# Fitting a nanobody to a bacterial sensory rhodopsin transducer

This site on a bacterial sensory rhodopsin transducer poses a problem of mixed chemistry. Its strands expose hydrophobic side chains among charged ones, with loops and a short helix alongside. A binder must cover the oily surface without burying charges or backbone groups that lack a partner.

Target sequence: MNKEIGAKIWLIPDAYLPEIGDPNLPSHESTCILNVNDKPAKVKFTFYFEDRDPIESKEIIVLPERTWHVRLDKSEEILGVKLERNVPFAIKVESDVKIVVQHSRLDTRQPNLSYMTAIAWNVD

Starting nanobody: QVQLVESGGGLVQAGGSLRLSCAASGFTSPIKGMAWYRQAPGKEREWVAAIYLRNGEKKYADSVKGRFTISRDNAKNTVYLQMNSLKPEDTAVYYCYVLSDQDYWGQGTQVTVSA

A model of the two together, with the target as the first chain:
């Protein structure tokens, strides 16, 4: 029952923090990480930009058999990296054990709201 | 402000026991889980045990199963690690880890197991 499910490297080519929009429901993005293993996942983000060198995050831990929906609008306190709104970027997520990564964006700049989600691209 | 204070480390002979404590204070968001890690000289920090607060489920690294027990006092926001049948290989700095709105680490407490 030691299944290796997922991948250790995930890529999200399109990430973007919209302006806050509704202050009671701020625009944000989440990188959602699932660890189905019975041991913790050590996870690191690398952020890529159009006009500057990449920035690596501190390591975070997704505990055994748990998920963490990492709020990128709180990246400084969670990941040690400040991400600017209205700046496009891309994400590499690396883990020492296999995980599954999903990315989502909520944009509340318009009254009708916009929401998107995609499974990240995995690299075996 | 968030504080994690470990205690209970020390010098003990092989086969002996120690009980580590980690008192957690200053949290404004719910605590989701608590864990112990350790780091021996020259090695990477390694996971030892975790306890999940909603259901009390416990997980252990293979190297400590049957010898170590993680537990929690909900009233005091304190997590414990009971370490029995200690071996020289268990010598390390033991760190408390708490997951809430983000991760938090204690400063560590030294455990030294003499042969």

Numbering runs sequentially along each chain, without an antibody scheme. All structures and binding changes here come from computer prediction rather than measurement.

At the start, the nanobody's framework rests on target Ile61 and the loop residues Lys39, Pro40 and Pro64. Its CDR2 loop meets Glu65 and Arg66, while CDR3 reaches Lys58, Trp68, Glu77 and Ile78. Each candidate applies one or more swaps to the working design, the best binder so far, and is compared with it.

## 1. Position 103

Swapping aspartate 103 to proline sends predicted affinity sharply down. In CDR3, Asp103 forms a salt bridge with target Lys58, whereas the candidate cannot be placed reliably on the target. Proline removes the charge and restricts the backbone, and either could matter.

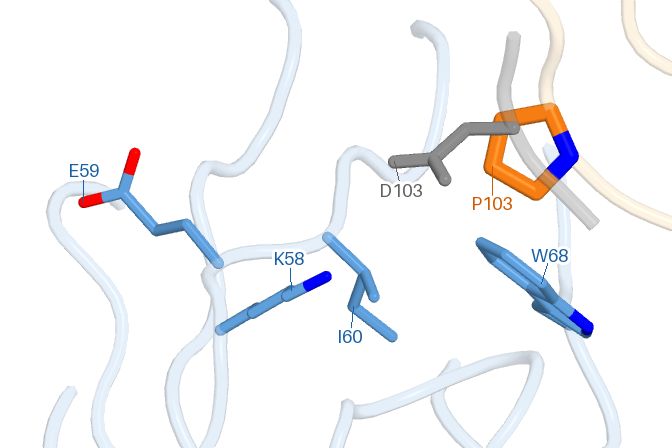
Aspartate 103 to proline near target Lys58 and Trp68, with the old side chain gray, the new one orange and target residues blue. Each close-up shows one of several predicted models, with close polar atoms joined by dashes; a bond that most other predictions lack is treated as absent in the text.

## 2. Positions 101 and 102

Introduced together, aspartate 101 to glutamate and glutamine 102 to alanine improve predicted affinity. Asp101 sits near the like charge of target Glu77, while the longer Glu101 reaches target Lys74 and forms a salt bridge. Ala102 keeps glutamine's packing against the target's helical Glu77 and Ile78. Better charge pairing is a plausible cause, though neither swap is tested alone. This becomes the working design.

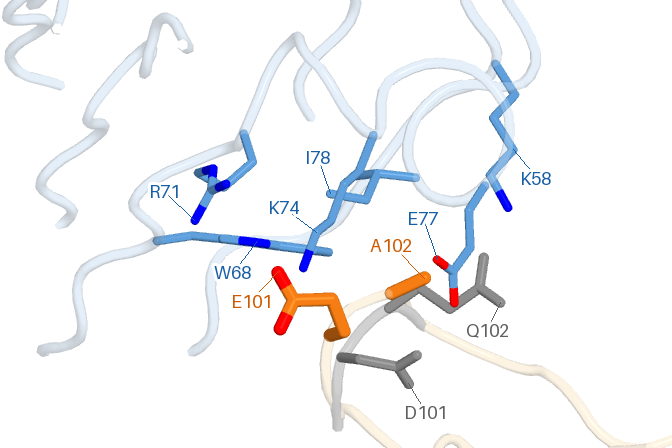
Aspartate 101 to glutamate and glutamine 102 to alanine, with target Lys74, Glu77 and Ile78.

## 3. Position 103

Following aspartate 103 to isoleucine, the complex shows severely impaired binding in the model. Asp103 pairs with target Lys58 and now also lies against Trp68. With isoleucine, no dependable complex emerges, suggesting that hydrophobic bulk cannot replace a polar group here.

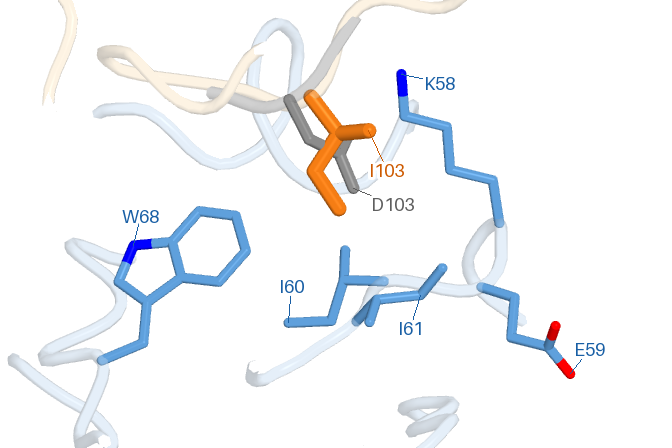
Aspartate 103 to isoleucine, with target Lys58, Ile60 and Trp68.

## 4. Positions 57 and 97

Applied together, glutamate 57 to leucine and tyrosine 97 to isoleucine are predicted to be highly detrimental. Glu57 in CDR2 pairs with target Arg66, though it is also near acidic Glu65. Tyr97 in CDR3 covers target Ile61 and Leu63 and hydrogen-bonds to the Ile61 backbone. Neither replacement can supply those polar interactions, but the candidate's placement is too uncertain to show which loss matters.

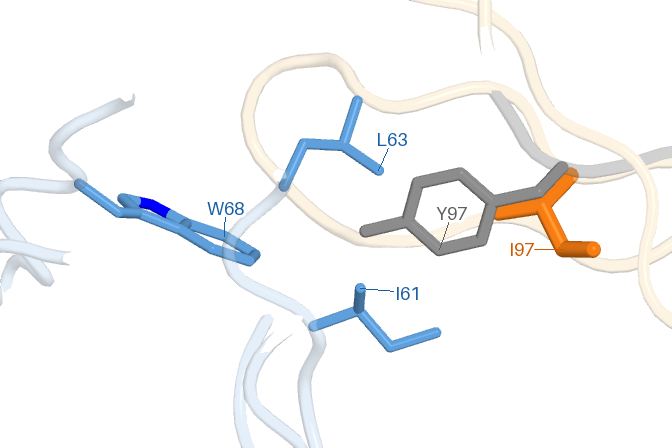
Tyrosine 97 to isoleucine, with target Ile61, Leu63 and Trp68.

## 5. Positions 99 and 103

Predicted affinity after leucine 99 to isoleucine and aspartate 103 to asparagine stands below that of the working design. Residue 99, in CDR3, trades its contact with target Trp68 for one with Leu63. Asn103 stays against Trp68 but loses the Lys58 salt bridge. Either change may contribute.

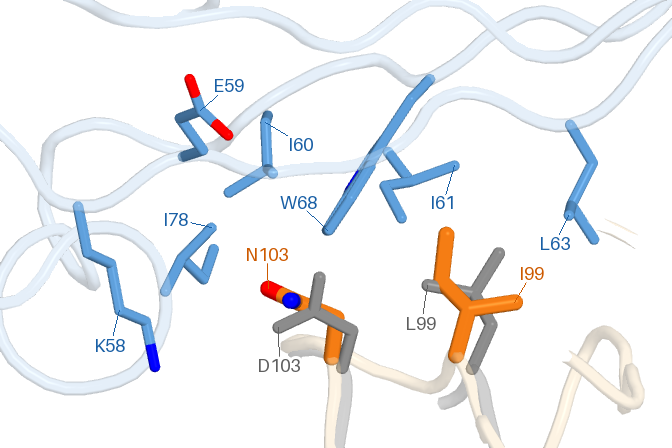
Leucine 99 to isoleucine and aspartate 103 to asparagine, with target Lys58, Leu63 and Trp68.

## 6. Positions 52 and 97

With tyrosine 52 to phenylalanine and tyrosine 97 to arginine, computed affinity drops steeply. Tyr52 in CDR2 lies against target Leu63 and Arg66 and hydrogen-bonds to the Pro64 backbone. Phenylalanine lacks its hydroxyl, while arginine would bring a charge to Tyr97's hydrophobic patch. The model finds no trustworthy arrangement, so these remain possible explanations.

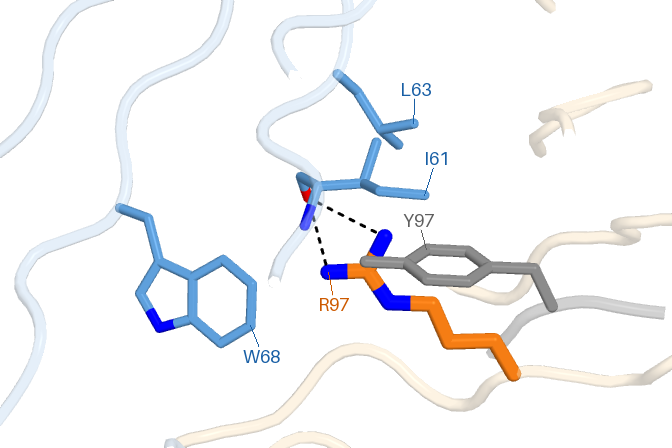
Tyrosine 97 to arginine, with target Ile61, Leu63 and Trp68.

## 7. Position 99

Introduced alone, leucine 99 to arginine greatly improves predicted affinity. Both side chains pack against target Trp68, but arginine's flat, charged end can form a cation–π interaction with an aromatic ring, which may explain the gain. Elsewhere, binder Asp103 gains a hydrogen bond to the target's Ile61 backbone, and framework Trp47 picks up contact with target Lys39. Arg99 joins the working design.

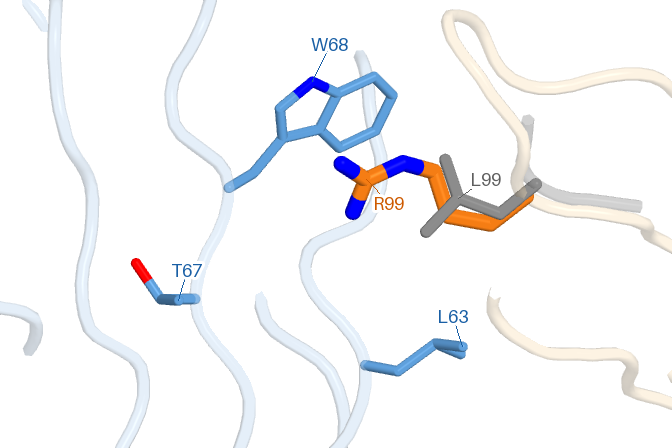
Leucine 99 to arginine, with target Leu63, Thr67 and Trp68.

## 8. Position 103

Following aspartate 103 to leucine, modelled binding is much weaker. Leucine packs against target Ile60 and Trp68 but gives up both the Lys58 salt bridge and the Ile61 backbone hydrogen bond. Binder Trp47 also loses target Lys39. Extra hydrophobic contact seems a poor exchange for polar bonds at this strand edge.

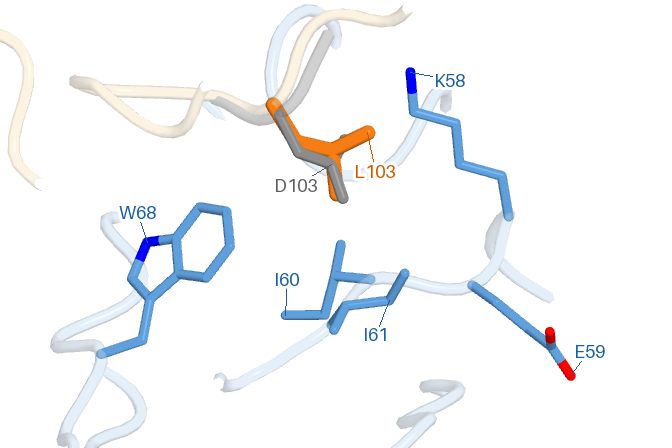
Aspartate 103 to leucine, with target Lys58, Ile60, Ile61 and Trp68.

## 9. Positions 29, 55, 56 and 103

Applied together, serine 29 to histidine, asparagine 55 to aspartate, glycine 56 to asparagine and aspartate 103 to glutamine are predicted to be beneficial. Position 29 in CDR1 and position 56 in CDR2 make no lasting target contact before or after. Position 55, previously unengaged, now forms a salt bridge with target Arg66, and binder Tyr52 adds packing on Pro64.

Gln103 gives up the Lys58 salt bridge but hydrogen-bonds to the target backbone at both Glu59 and Ile61, while touching Ile60 and Trp68. Backbone bonding may therefore matter more here than charge, although no single swap can take the credit. All four are carried forward.

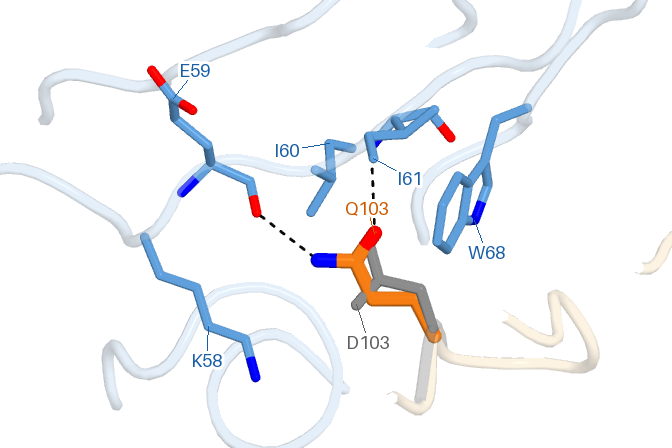
Aspartate 103 to glutamine, with target Glu59, Ile60, Ile61 and Trp68.

## 10. Positions 33, 35, 59 and 97

Expected affinity after glycine 33 to arginine, alanine 35 to leucine, lysine 59 to glutamine and tyrosine 97 to phenylalanine stands far below that of the working design. The small CDR1 residues Gly33 and Ala35 only graze target Leu63, and larger ones might crowd it. The other swaps remove the charge that pairs with target Glu65 and the hydroxyl available to the Ile61 backbone. No convincing complex is found, so the causes cannot be separated.

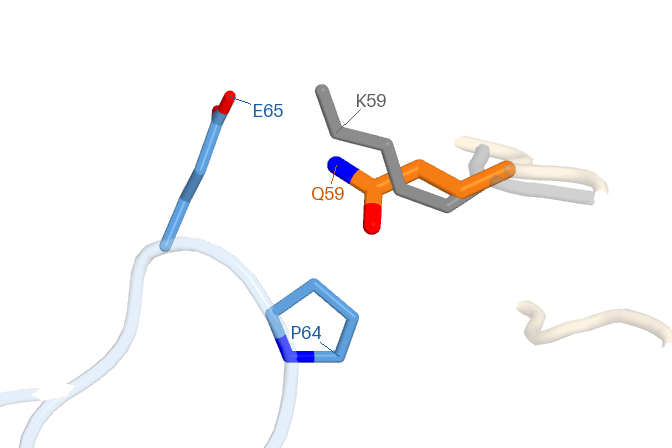
Lysine 59 to glutamine, with target Pro64 and Glu65.

## 11. Positions 99 and 101

Swapping arginine 99 to threonine and glutamate 101 to aspartate sends predicted affinity sharply down. Thr99 leaves target Trp68 and just brushes Leu63. Asp101 loses the Lys74 salt bridge, making only glancing contact with Trp68 and Ile78. Binder Tyr104 also loses a hydrogen bond to target Glu77. Both replacements appear too short for their former partners.

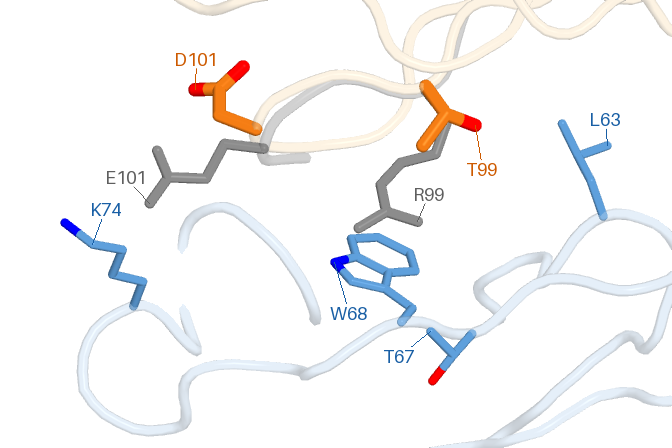
Arginine 99 to threonine and glutamate 101 to aspartate, with target Leu63, Trp68 and Lys74.

## 12. Positions 52 and 102

Introduced together, tyrosine 52 to aspartate and alanine 102 to histidine badly compromise predicted affinity. Asp52 forms a salt bridge with target Arg66 but abandons Leu63 and Pro64, while His102 keeps Glu77 and loses Ile78. Binder Lys59 gains contact with target Asp38, yet binder Asp55, Glu101 and Tyr104 all lose their polar bonds. One new ion pair apparently cannot offset such widespread disruption.

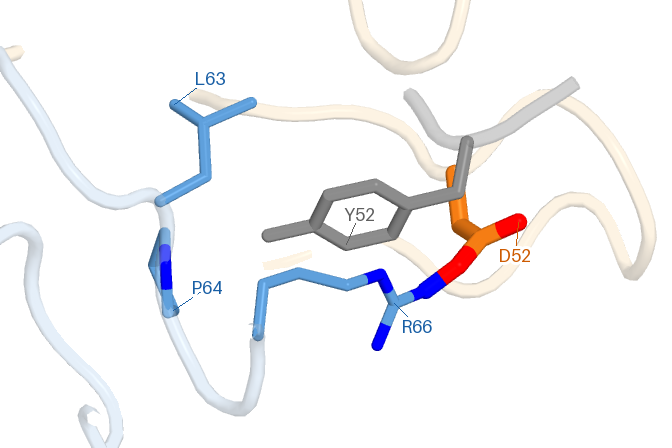
Tyrosine 52 to aspartate, with target Leu63, Pro64 and Arg66.

## 13. Positions 33, 52, 57 and 101

Following glycine 33 to leucine, tyrosine 52 to tryptophan, glutamate 57 to glycine and glutamate 101 to arginine, computed binding is severely impaired. Leu33 makes fuller contact with target Leu63, Trp52 loses Pro64, and Gly57 drops what is now a faint contact with Arg66. Arg101 touches target Ile78 but sets a positive charge beside Lys74, plausibly turning attraction into repulsion. Binder Trp47 loses Lys39, and binder Asp55 and Tyr97 lose their polar bonds, so the cost may be shared.

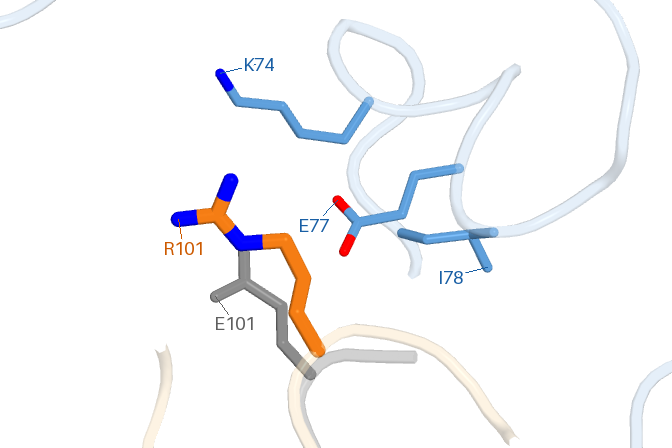
Glutamate 101 to arginine, with target Lys74, Glu77 and Ile78.

## 14. Positions 52 and 102

Applied together, tyrosine 52 to serine and alanine 102 to proline are predicted to be detrimental. Ser52 hydrogen-bonds to target Arg66 but no longer covers Leu63 or Pro64. Pro102 keeps Glu77 and Ile78, yet nearby Glu101 and Tyr104 lose their polar bonds, and framework Trp105 leaves target Ile61. Proline may distort CDR3, though the missing ring at 52 could also contribute.

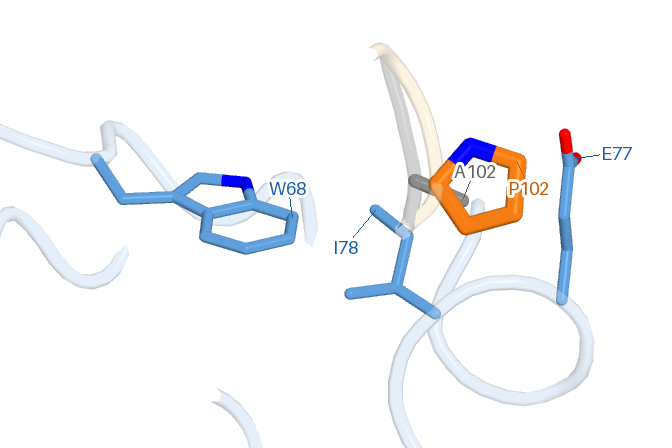
Alanine 102 to proline, with target Trp68, Glu77 and Ile78.

## 15. Position 52

Predicted affinity after tyrosine 52 to phenylalanine stands about level with that of the working design, which keeps its tyrosine. Phe52 still packs against target Leu63 and Arg66 but loses Pro64, including the backbone hydrogen bond. The hydroxyl thus seems dispensable. This casts suspicion on Arg97 in candidate 6, although that candidate had a different background.

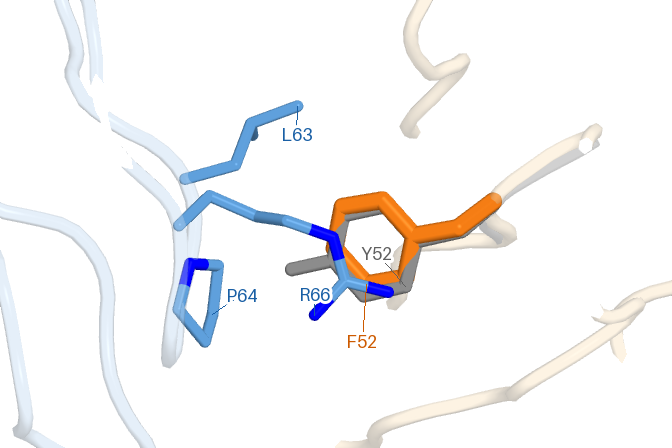
Tyrosine 52 to phenylalanine, with target Leu63, Pro64 and Arg66.

## 16. Positions 97 and 104

With tyrosine 97 to methionine and tyrosine 104 to asparagine, modelled affinity goes down. Met97 preserves packing on target Ile61 and Leu63 but lacks the backbone hydrogen bond. Asn104 no longer reaches target Glu77, and binder Gln103 loses its bond to the Glu59 backbone. Packing alone seems insufficient, though the two swaps' effects remain entangled.

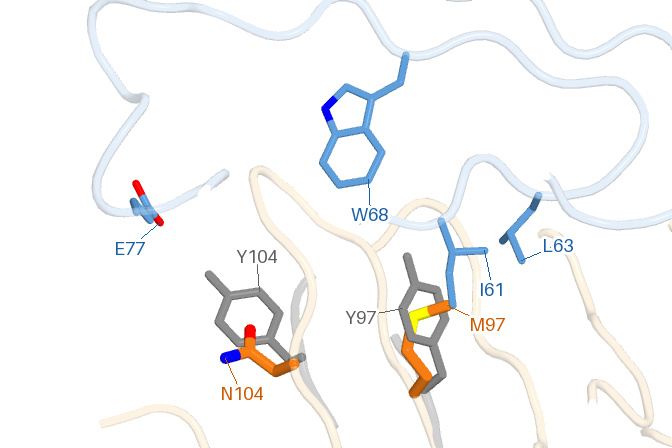
Tyrosine 97 to methionine and tyrosine 104 to asparagine, with target Ile61, Leu63 and Glu77.

## What this target asks of a binder

The best design overall is candidate 9, carrying His29, Asp55, Asn56, Arg99, Glu101, Ala102 and Gln103. Its interface is modelled with confidence, and it is predicted to bind far better than the starting nanobody.

Final nanobody: QVQLVESGGGLVQAGGSLRLSCAASGFTHPIKGMAWYRQAPGKEREWVAAIYLRDNEKKYADSVKGRFTISRDNAKNTVYLQMNSLKPEDTAVYYCYVRSEAQYWGQGTQVTVSA

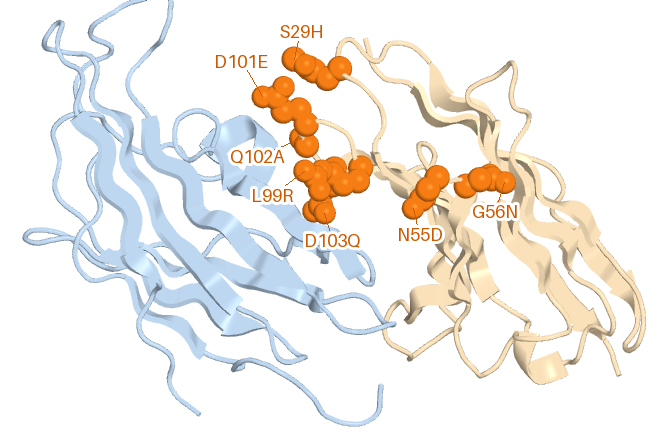
The final complex, with the target pale blue, the binder pale orange and side chains that differ from the start as orange spheres.

The predictions favor an aromatic core. Binder Tyr37, Tyr97 and Trp105 cover target Ile61, and Trp47 rests on Lys39, Pro40 and Pro64. Tyrosine or phenylalanine serves at binder position 52, against Leu63 and Arg66. Arg99 against target Trp68 gives the clearest predicted gain from a single swap.

Around this core, they favor polar groups with the right reach: binder Gln103 and Tyr97 for the target's strand backbone, and Tyr104 for Glu77, with a small alanine at 102. Salt bridges join binder Glu101 to target Lys74, Asp55 to Arg66, Lys59 to Glu65 and framework Glu44 to Lys42.

The predictions argue most directly against proline or aliphatic side chains at binder position 103. With less certainty, since these swaps come in combinations, they also discourage shortening 99 or 101, placing a positive charge at 101, removing the ring at 52 and replacing Tyr97.